# Mutating a minibinder against molybdopterin converting factor subunit 1

The target is molybdopterin converting factor subunit 1 from Ferroplasma.

Target sequence: MRITVLYFARVKDITGTAQETFDISWGSMDELTEKIFSKYPELRNISNLLISVNNEYYSGIPLRENDRVAFFPPVSGG

Starting minibinder: GKKKKFKKFMKEAKKALKEFAKNGSSPKAKRIAKQAIDLLNYFDYDDPGDVLDIFQYYLKGRFPEGSKEAKMAEKFLKKLEKIVKQ

A model of the two together, with the target as the first chain:
Amino acid sequence: MRITVLYFARVKDITGTAQETFDISWGSMDELTEKIFSKYPELRNISNLLISVNNEYYSGIPLRENDRVAFFPPVSGG
Amino acid sequence: GKKKKFKKFMKEAKKALKEFAKNGSSPKAKRIAKQAIDLLNYFDYDDPGDVLDIFQYYLKGRFPEGSKEAKMAEKFLKKLEKIVKQ
Repeated sequence: MRITVLYFARVKDITGTAQETFDISWGSMDELTEKIFSKYPELRNISNLLISVNNEYYSGIPLRENDRVAFFPPVSGG
Repeated sequence: GKKKKFKKFMKEAKKALKEFAKNGSSPKAKRIAKQAIDLLNYFDYDDPGDVLDIFQYYLKGRFPEGSKEAKMAEKFLKKLEKIVKQ
């Protein structure tokens, strides 16, 4: 399934882009975050990332095709 | 200066978002405003560009068309764009 990922603030500075897409096999946030952190290892150093799915705070509900996942870091990052 | 204008903008924007979270024109408008104000308060972002990106994500086009919240959000985006560009 295809997921659009949106990067804000320091996360965007690290990735160098405002958004990109990832293909995942199941609707697991862990699968998605593993792919992102493998591509951008520096993101592992940011604690307390806030995650939003379709403009709602992530609640643990599995991801679906074309979901929009946003990452918001704290100001003092990590 | 730019920092002073941005702090004034944030104070005004947070006040408006709190009002909409409490007395917004619909349950959806209240929820959108609450999420935006919670994020801005929790992280206390101090870069105008970062806040512009967040406002575009949480506010642009999200409030019901023609609502008071939609009109306010458009005004705030325009004000913030000017602050970012100075």

All structures and changes in binding described here come from computation, not from measurement.

## Step 1: K5E + D53E + Y58M

K5E + D53E + Y58M leaves predicted binding about the same, so the starting design remains the current lead. On binder helix 3, Glu53 does what aspartate did, resting against target Phe8 and forming a salt bridge with target Lys12. Met58 gives up the tyrosine's packing against target Asn55 and Phe72, while binder Tyr42 gains a hydrogen bond to the backbone of target Asn48, which may compensate. Binder position 5 lies outside the interface.

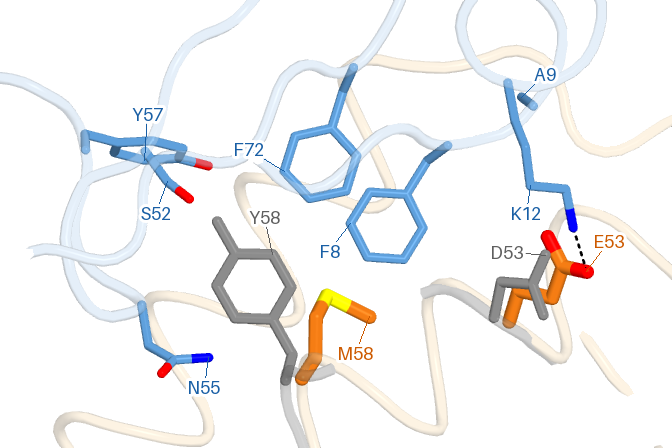
D53E and Y58M near target Phe8, Lys12, Asn55 and Phe72, with old side chains in gray, new ones in orange and target residues in blue. The close-ups each come from a single predicted structure, whose polar contacts are dashed; the description keeps to bonds found in a majority of the models.

## Step 2: D53L + Y57N

D53L + Y57N is predicted to impair binding and is dropped. In the current lead, binder Tyr57 nestles among target Leu6, Phe8, Ala70 and Phe72 and hydrogen-bonds to Ser52 and Asn55. Asparagine is probably too small to fill that site, and Leu53 cannot keep the salt bridge to target Lys12. The variant has no reliable modelled pose, so these explanations rest on the old contacts.

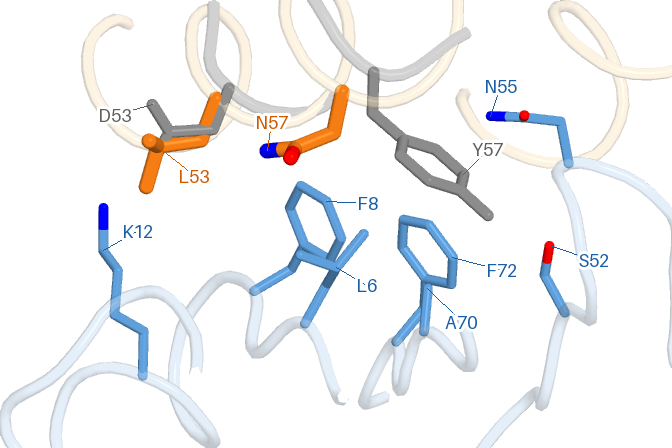
Y57N and D53L laid onto the earlier design's pose, near target Phe8, Lys12, Ser52 and Phe72.

## Step 3: E19D + F43P + Y58Q

E19D + F43P + Y58Q gives a better predicted binder, which becomes the current lead. In the binder loop, Pro43 touches target Ser76, whereas phenylalanine lay against Leu50, Phe72, Pro73 and Pro74. Gln58 only grazes target Asn55, and binder position 19 makes no lasting contact.

Binder Asp38 gains a hydrogen bond to the target's Tyr57, but binder Gln35 loses one to that residue, and binder Tyr45 releases target Pro73 and Val75. With so much lost, the contacts do not readily explain the gain.

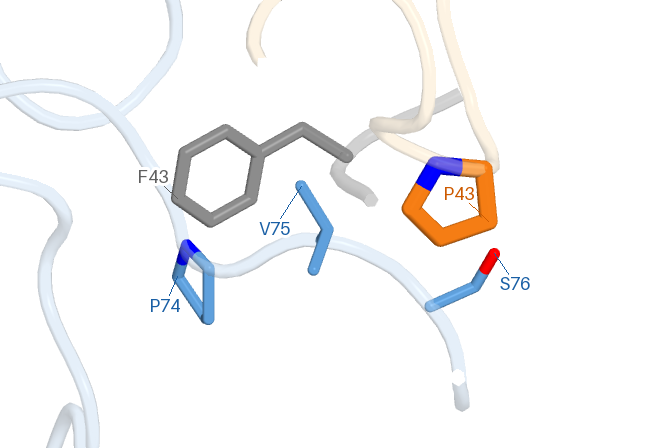
F43P near target Pro74, Val75 and Ser76, with the old binder laid onto the new pose.

## Step 4: P43D + I54H + R62H

Predicted binding is far weaker with P43D + I54H + R62H, and the current lead stands. No dependable complex emerges. Binder Ile54 had packed against target Phe8 and Phe72, an aromatic surface that may suit a polar histidine poorly. His62 is also unlikely to preserve the arginine's salt bridge to target Glu56, and Asp43 replaces a rigid loop residue with a charged one.

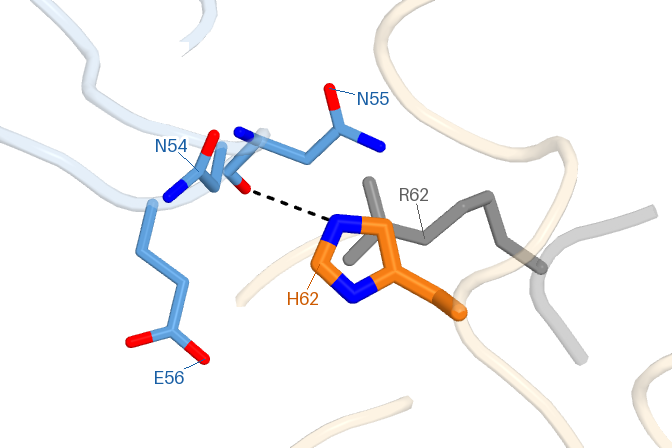
R62H beside target Asn54, Asn55 and Glu56.

## Step 5: Q35R + Y57H

Q35R + Y57H is computed to be strongly unfavorable and is not kept. The variant cannot be placed on the target with confidence. Binder Gln35 only brushes the target in the current lead, so suspicion falls on binder position 57, where histidine offers a smaller, more polar ring to a largely hydrophobic site. A bulky Arg35 could also contribute.

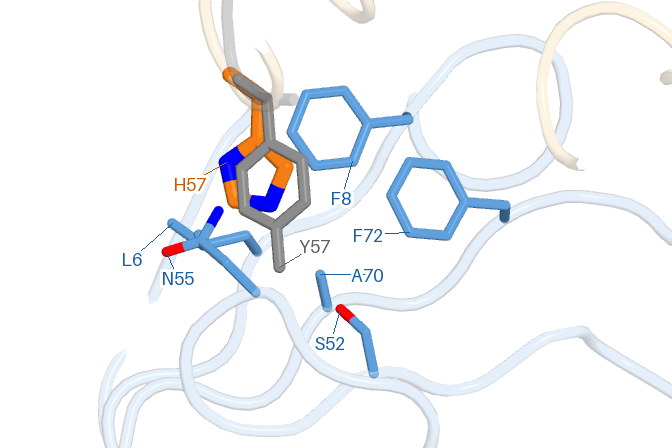
Y57H among target Leu6, Phe8, Ser52, Asn55, Ala70 and Phe72.

## Step 6: L39H + I54Y + Y57I

L39H + I54Y + Y57I makes a much poorer predicted binder and is discarded. All three original side chains meet target Phe72, and without them no trustworthy pose is found. Plausibly histidine is too polar, tyrosine too bulky for the isoleucine's place, and Ile57 unable to replace a flat ring and its hydroxyl.

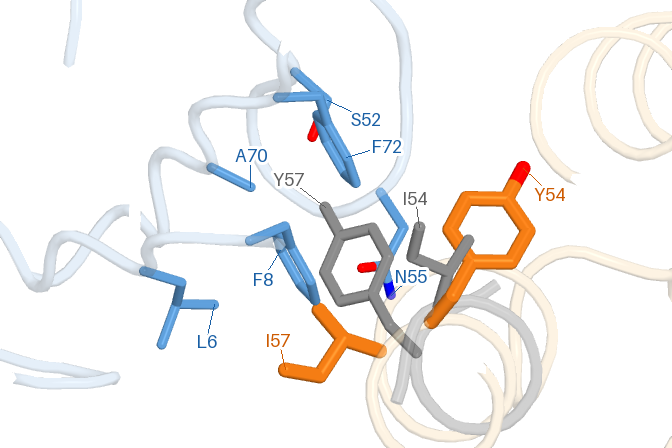
Y57I and I54Y near target Phe8, Ser52, Asn55 and Phe72.

## Step 7: Y42Q + Y57F

Y42Q + Y57F is predicted to diminish binding, leaving the current lead in place. Binder Phe57 retains most of the ring's packing and its backbone hydrogen bond to target Asn55. It loses contact with target Leu6, along with the hydrogen bonds to Ser52 and the Asn55 backbone. This suggests that the tyrosine hydroxyl matters, although binder position 42 changes too, trading packing against target Pro73 for a hydrogen bond to that residue's backbone and contact with Val75.

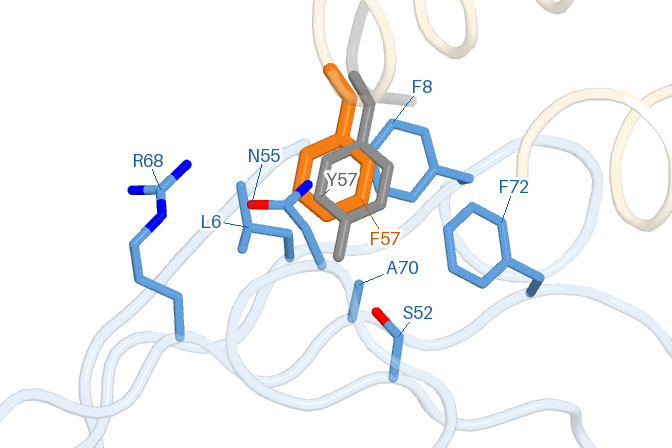
Y57F with target Leu6, Phe8, Ser52, Asn55 and Phe72.

## Step 8: F20I + L40I

F20I + L40I is predicted to improve binding, and both mutations are carried forward. These positions, on binder helices 1 and 2, make no persistent contact with the target before or after. Altered packing within the binder is a possible cause, but the interface offers no explanation.

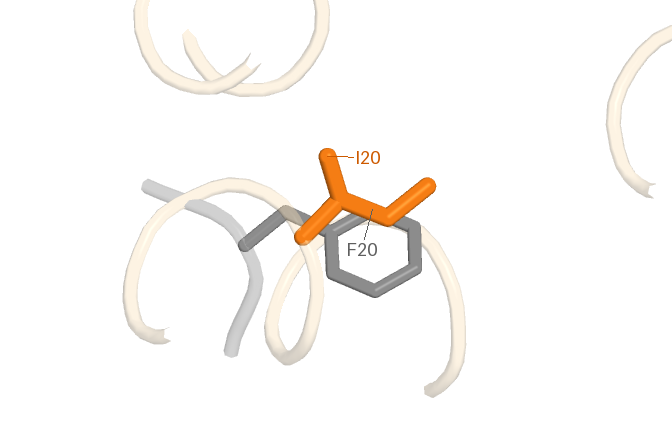
F20I, with no target residue close enough to be drawn.

## Step 9: N41Q + Y57Q + R62N

With N41Q + Y57Q + R62N, predicted binding is much weaker, and the mutations are set aside. Binder Gln57 still touches target Phe8 and hydrogen-bonds to Asn55, but no longer reaches Leu6, Ser52, Ala70 or Phe72. Asn62 loses the salt bridge to target Glu56, and binder position 41 remains peripheral. A new salt bridge from binder Asp50 to target Lys12 apparently cannot make up for the losses.

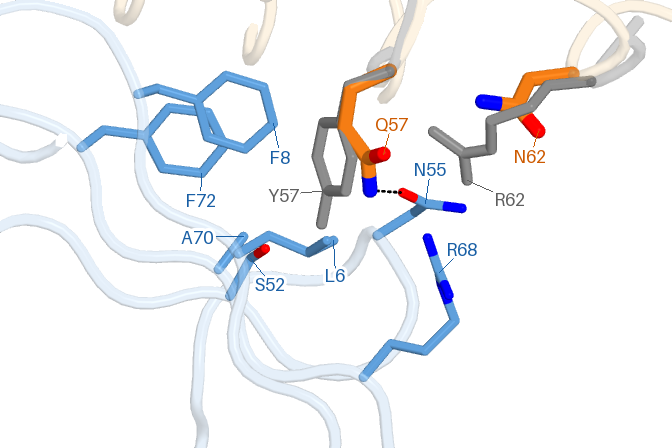
Y57Q and R62N near target Phe8, Ser52, Asn55 and Phe72.

## Step 10: R31W + Y57G

R31W + Y57G is predicted to impair binding severely and is dropped. Glycine removes the binder's Tyr57 side chain altogether, while tryptophan cannot reproduce the salt bridge between binder Arg31, on helix 2, and target Glu56. Either loss may explain why the variant finds no convincing placement.

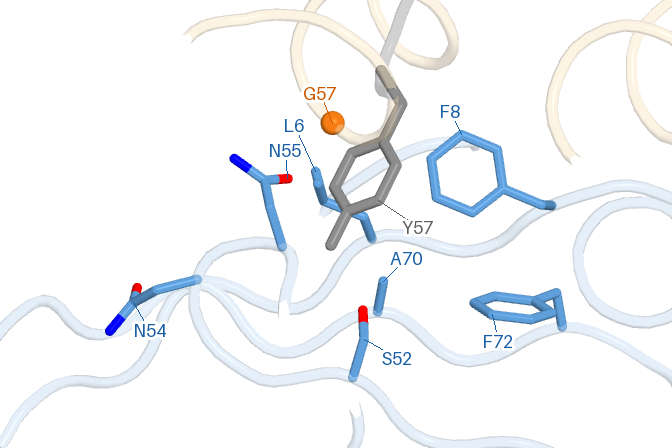
Y57G facing target Leu6, Phe8, Ser52, Asn55 and Phe72.

## Step 11: Q35A + P43Y + D53E

Q35A + P43Y + D53E is computed to be highly unfavorable, so the current lead stays. Ala35 loses the glutamine's hydrogen bond to target Glu56, Tyr43 spreads over target Leu50, Phe72, Pro73 and Pro74, and Glu53 keeps the aspartate's partners. The binder shifts, and despite some new contacts, its Arg62 loses the salt bridge to target Glu56. Accommodating the large ring may draw the binder away from a better arrangement.

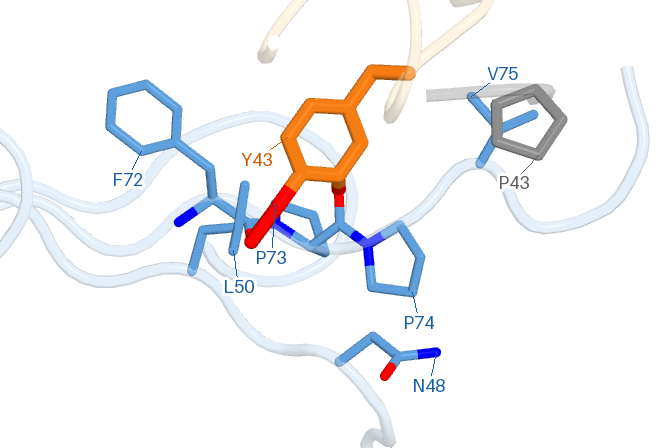
P43Y near target Leu50, Phe72, Pro73 and Pro74, with the old binder laid onto the new pose.

## Step 12: D38Q + D53W + Y57T

The D38Q + D53W + Y57T variant is a far poorer predicted binder and is not retained. Its pose is uncertain, leaving only the old contacts as a guide. Trp53 has no charge to pair with target Lys12, and Thr57 probably leaves much of the tyrosine's site empty. Gln38 may also disturb the hydrogen bond to the target's own Tyr57.

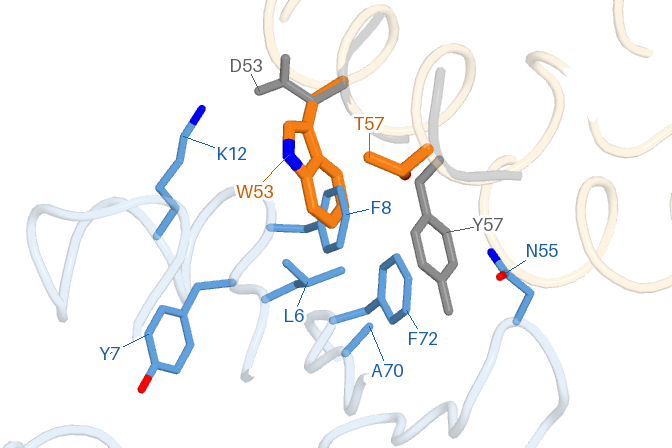
D53W and Y57T laid onto the earlier design's pose, near target Phe8, Lys12, Asn55 and Phe72.

## Step 13: G1S + K5S + F76L

G1S + K5S + F76L is predicted to boost binding, and the variant becomes the current lead. The mutations sit at the binder's N-terminus, on helix 1 and on helix 4. Neither the old nor the new residues engage the target steadily, so the effect is presumably indirect.

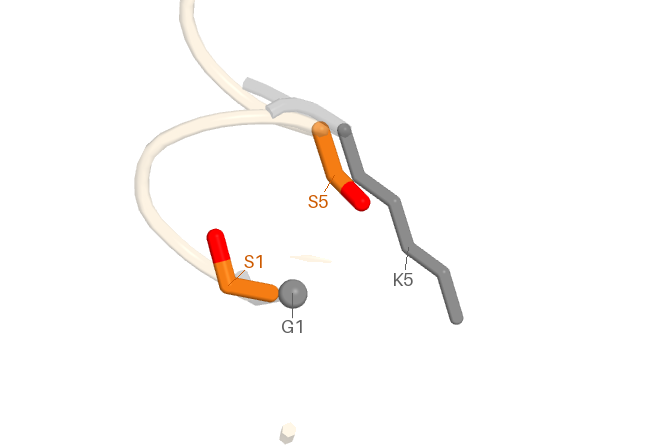
G1S and K5S, with no target residue near enough to show.

## Step 14: P43F + D53E

Predicted binding is weaker with P43F + D53E, and neither mutation is kept. Restoring binder Phe43 recovers packing against target Leu50, Pro73 and Pro74 and returns binder Tyr45 to the interface, while Glu53 preserves the existing contacts. However, binder Asn41 loses a backbone hydrogen bond with target Ser76, binder Gln35 its packing against target Tyr57, and binder Arg62 its salt bridge to target Glu56. As in step 11, a ring at position 43 seems to cost contacts elsewhere, though D53E accompanies it both times.

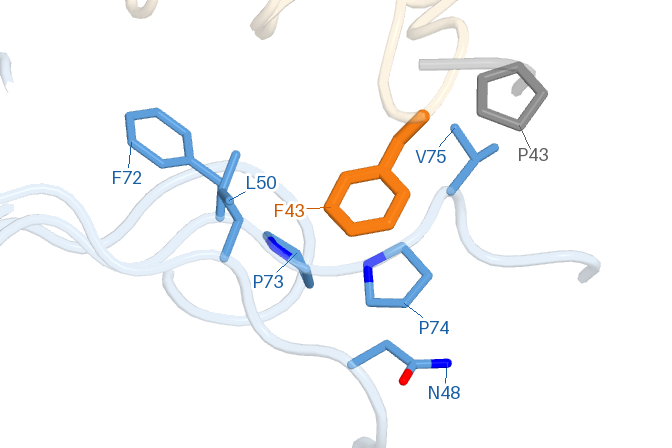
P43F near target Leu50, Pro73 and Pro74, with the old binder laid onto the new pose.

## Step 15: N41T + I54V + R62S

N41T + I54V + R62S yields a poorer predicted binder, and the current lead holds. The shorter Val54 reaches target Phe72 but no longer Phe8. Ser62 gives up the salt bridge to target Glu56 and scarcely meets Asn55. Binder positions 41 and 43 both lose hold of target Ser76. These losses seem to outweigh new hydrogen bonds from binder Gln35 to target Ser52 and the backbone of target Tyr57.

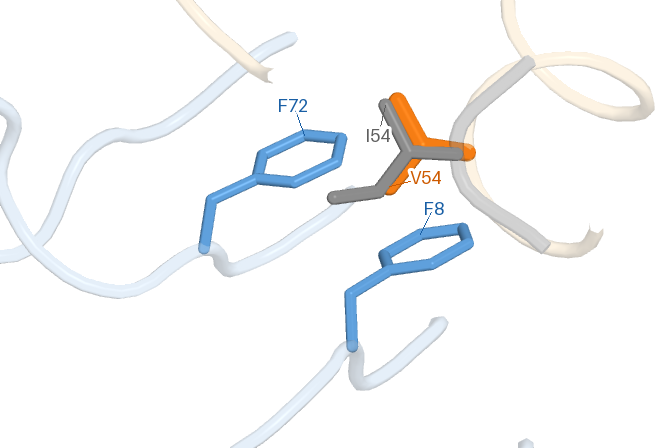
I54V beside target Phe8 and Phe72.

## Step 16: K3E + F55L + R62L

Predicted binding is stronger with K3E + F55L + R62L, and all three mutations join the current lead. Leu62 maintains packing against target Asn55 without the salt bridge to Glu56, suggesting that nonpolar bulk can serve here without a charge. Binder Gln35 exchanges its hydrogen bond to target Glu56 for bonds to target Ser52 and the target Tyr57 backbone, but it does so in step 15 too, so that alone cannot explain the gain. Binder Glu3 and Leu55 have no stable target contacts and may help indirectly.

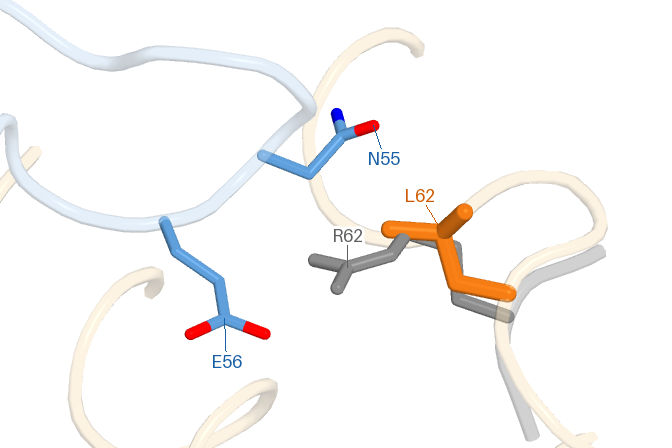
R62L beside target Asn55 and Glu56.

## The final design

The design from step 16 is the best overall and a far better predicted binder than the start. It carries G1S + K3E + K5S + E19D + F20I + L40I + F43P + F55L + Y58Q + R62L + F76L, and its interface is modelled with confidence.

Final sequence: SKEKSFKKFMKEAKKALKDIAKNGSSPKAKRIAKQAIDLINYPDYDDPGDVLDILQYQLKGLFPEGSKEAKMAEKLLKKLEKIVKQ

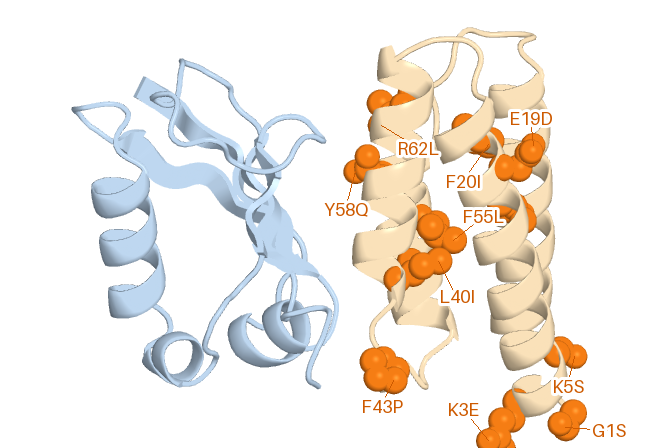
The whole final complex, with the target in pale blue, the binder in pale orange and side chains that differ from the start as orange spheres.

## What this target wants from a binder

The predictions favor tyrosine at binder position 57, where it covers target Leu6, Phe8, Ala70 and Phe72 and hydrogen-bonds to Ser52 and Asn55. Every variant replacing it, even with phenylalanine, is a poorer predicted binder, although each carries other mutations too. Aliphatic Leu39 and Ile54 complete the binder's hydrophobic patch.

Around this patch, the favored design pairs binder Asp53 with target Lys12 and binder Arg31 with target Glu56, while binder Gln35, Asp38 and Gln58 supply hydrogen bonds. In the binder's loops, the predictions lean toward proline at 43 and a side chain such as leucine at 62 that still packs against target Asn55, though neither is tested alone.

The computed results argue against polar or differently sized residues at binder position 54, removing the acid at 53, and adding an aromatic ring at 43 merely to enlarge the interface. Some predicted gains arise entirely away from the target, so the rest of the binder is worth varying while the central contacts stay intact.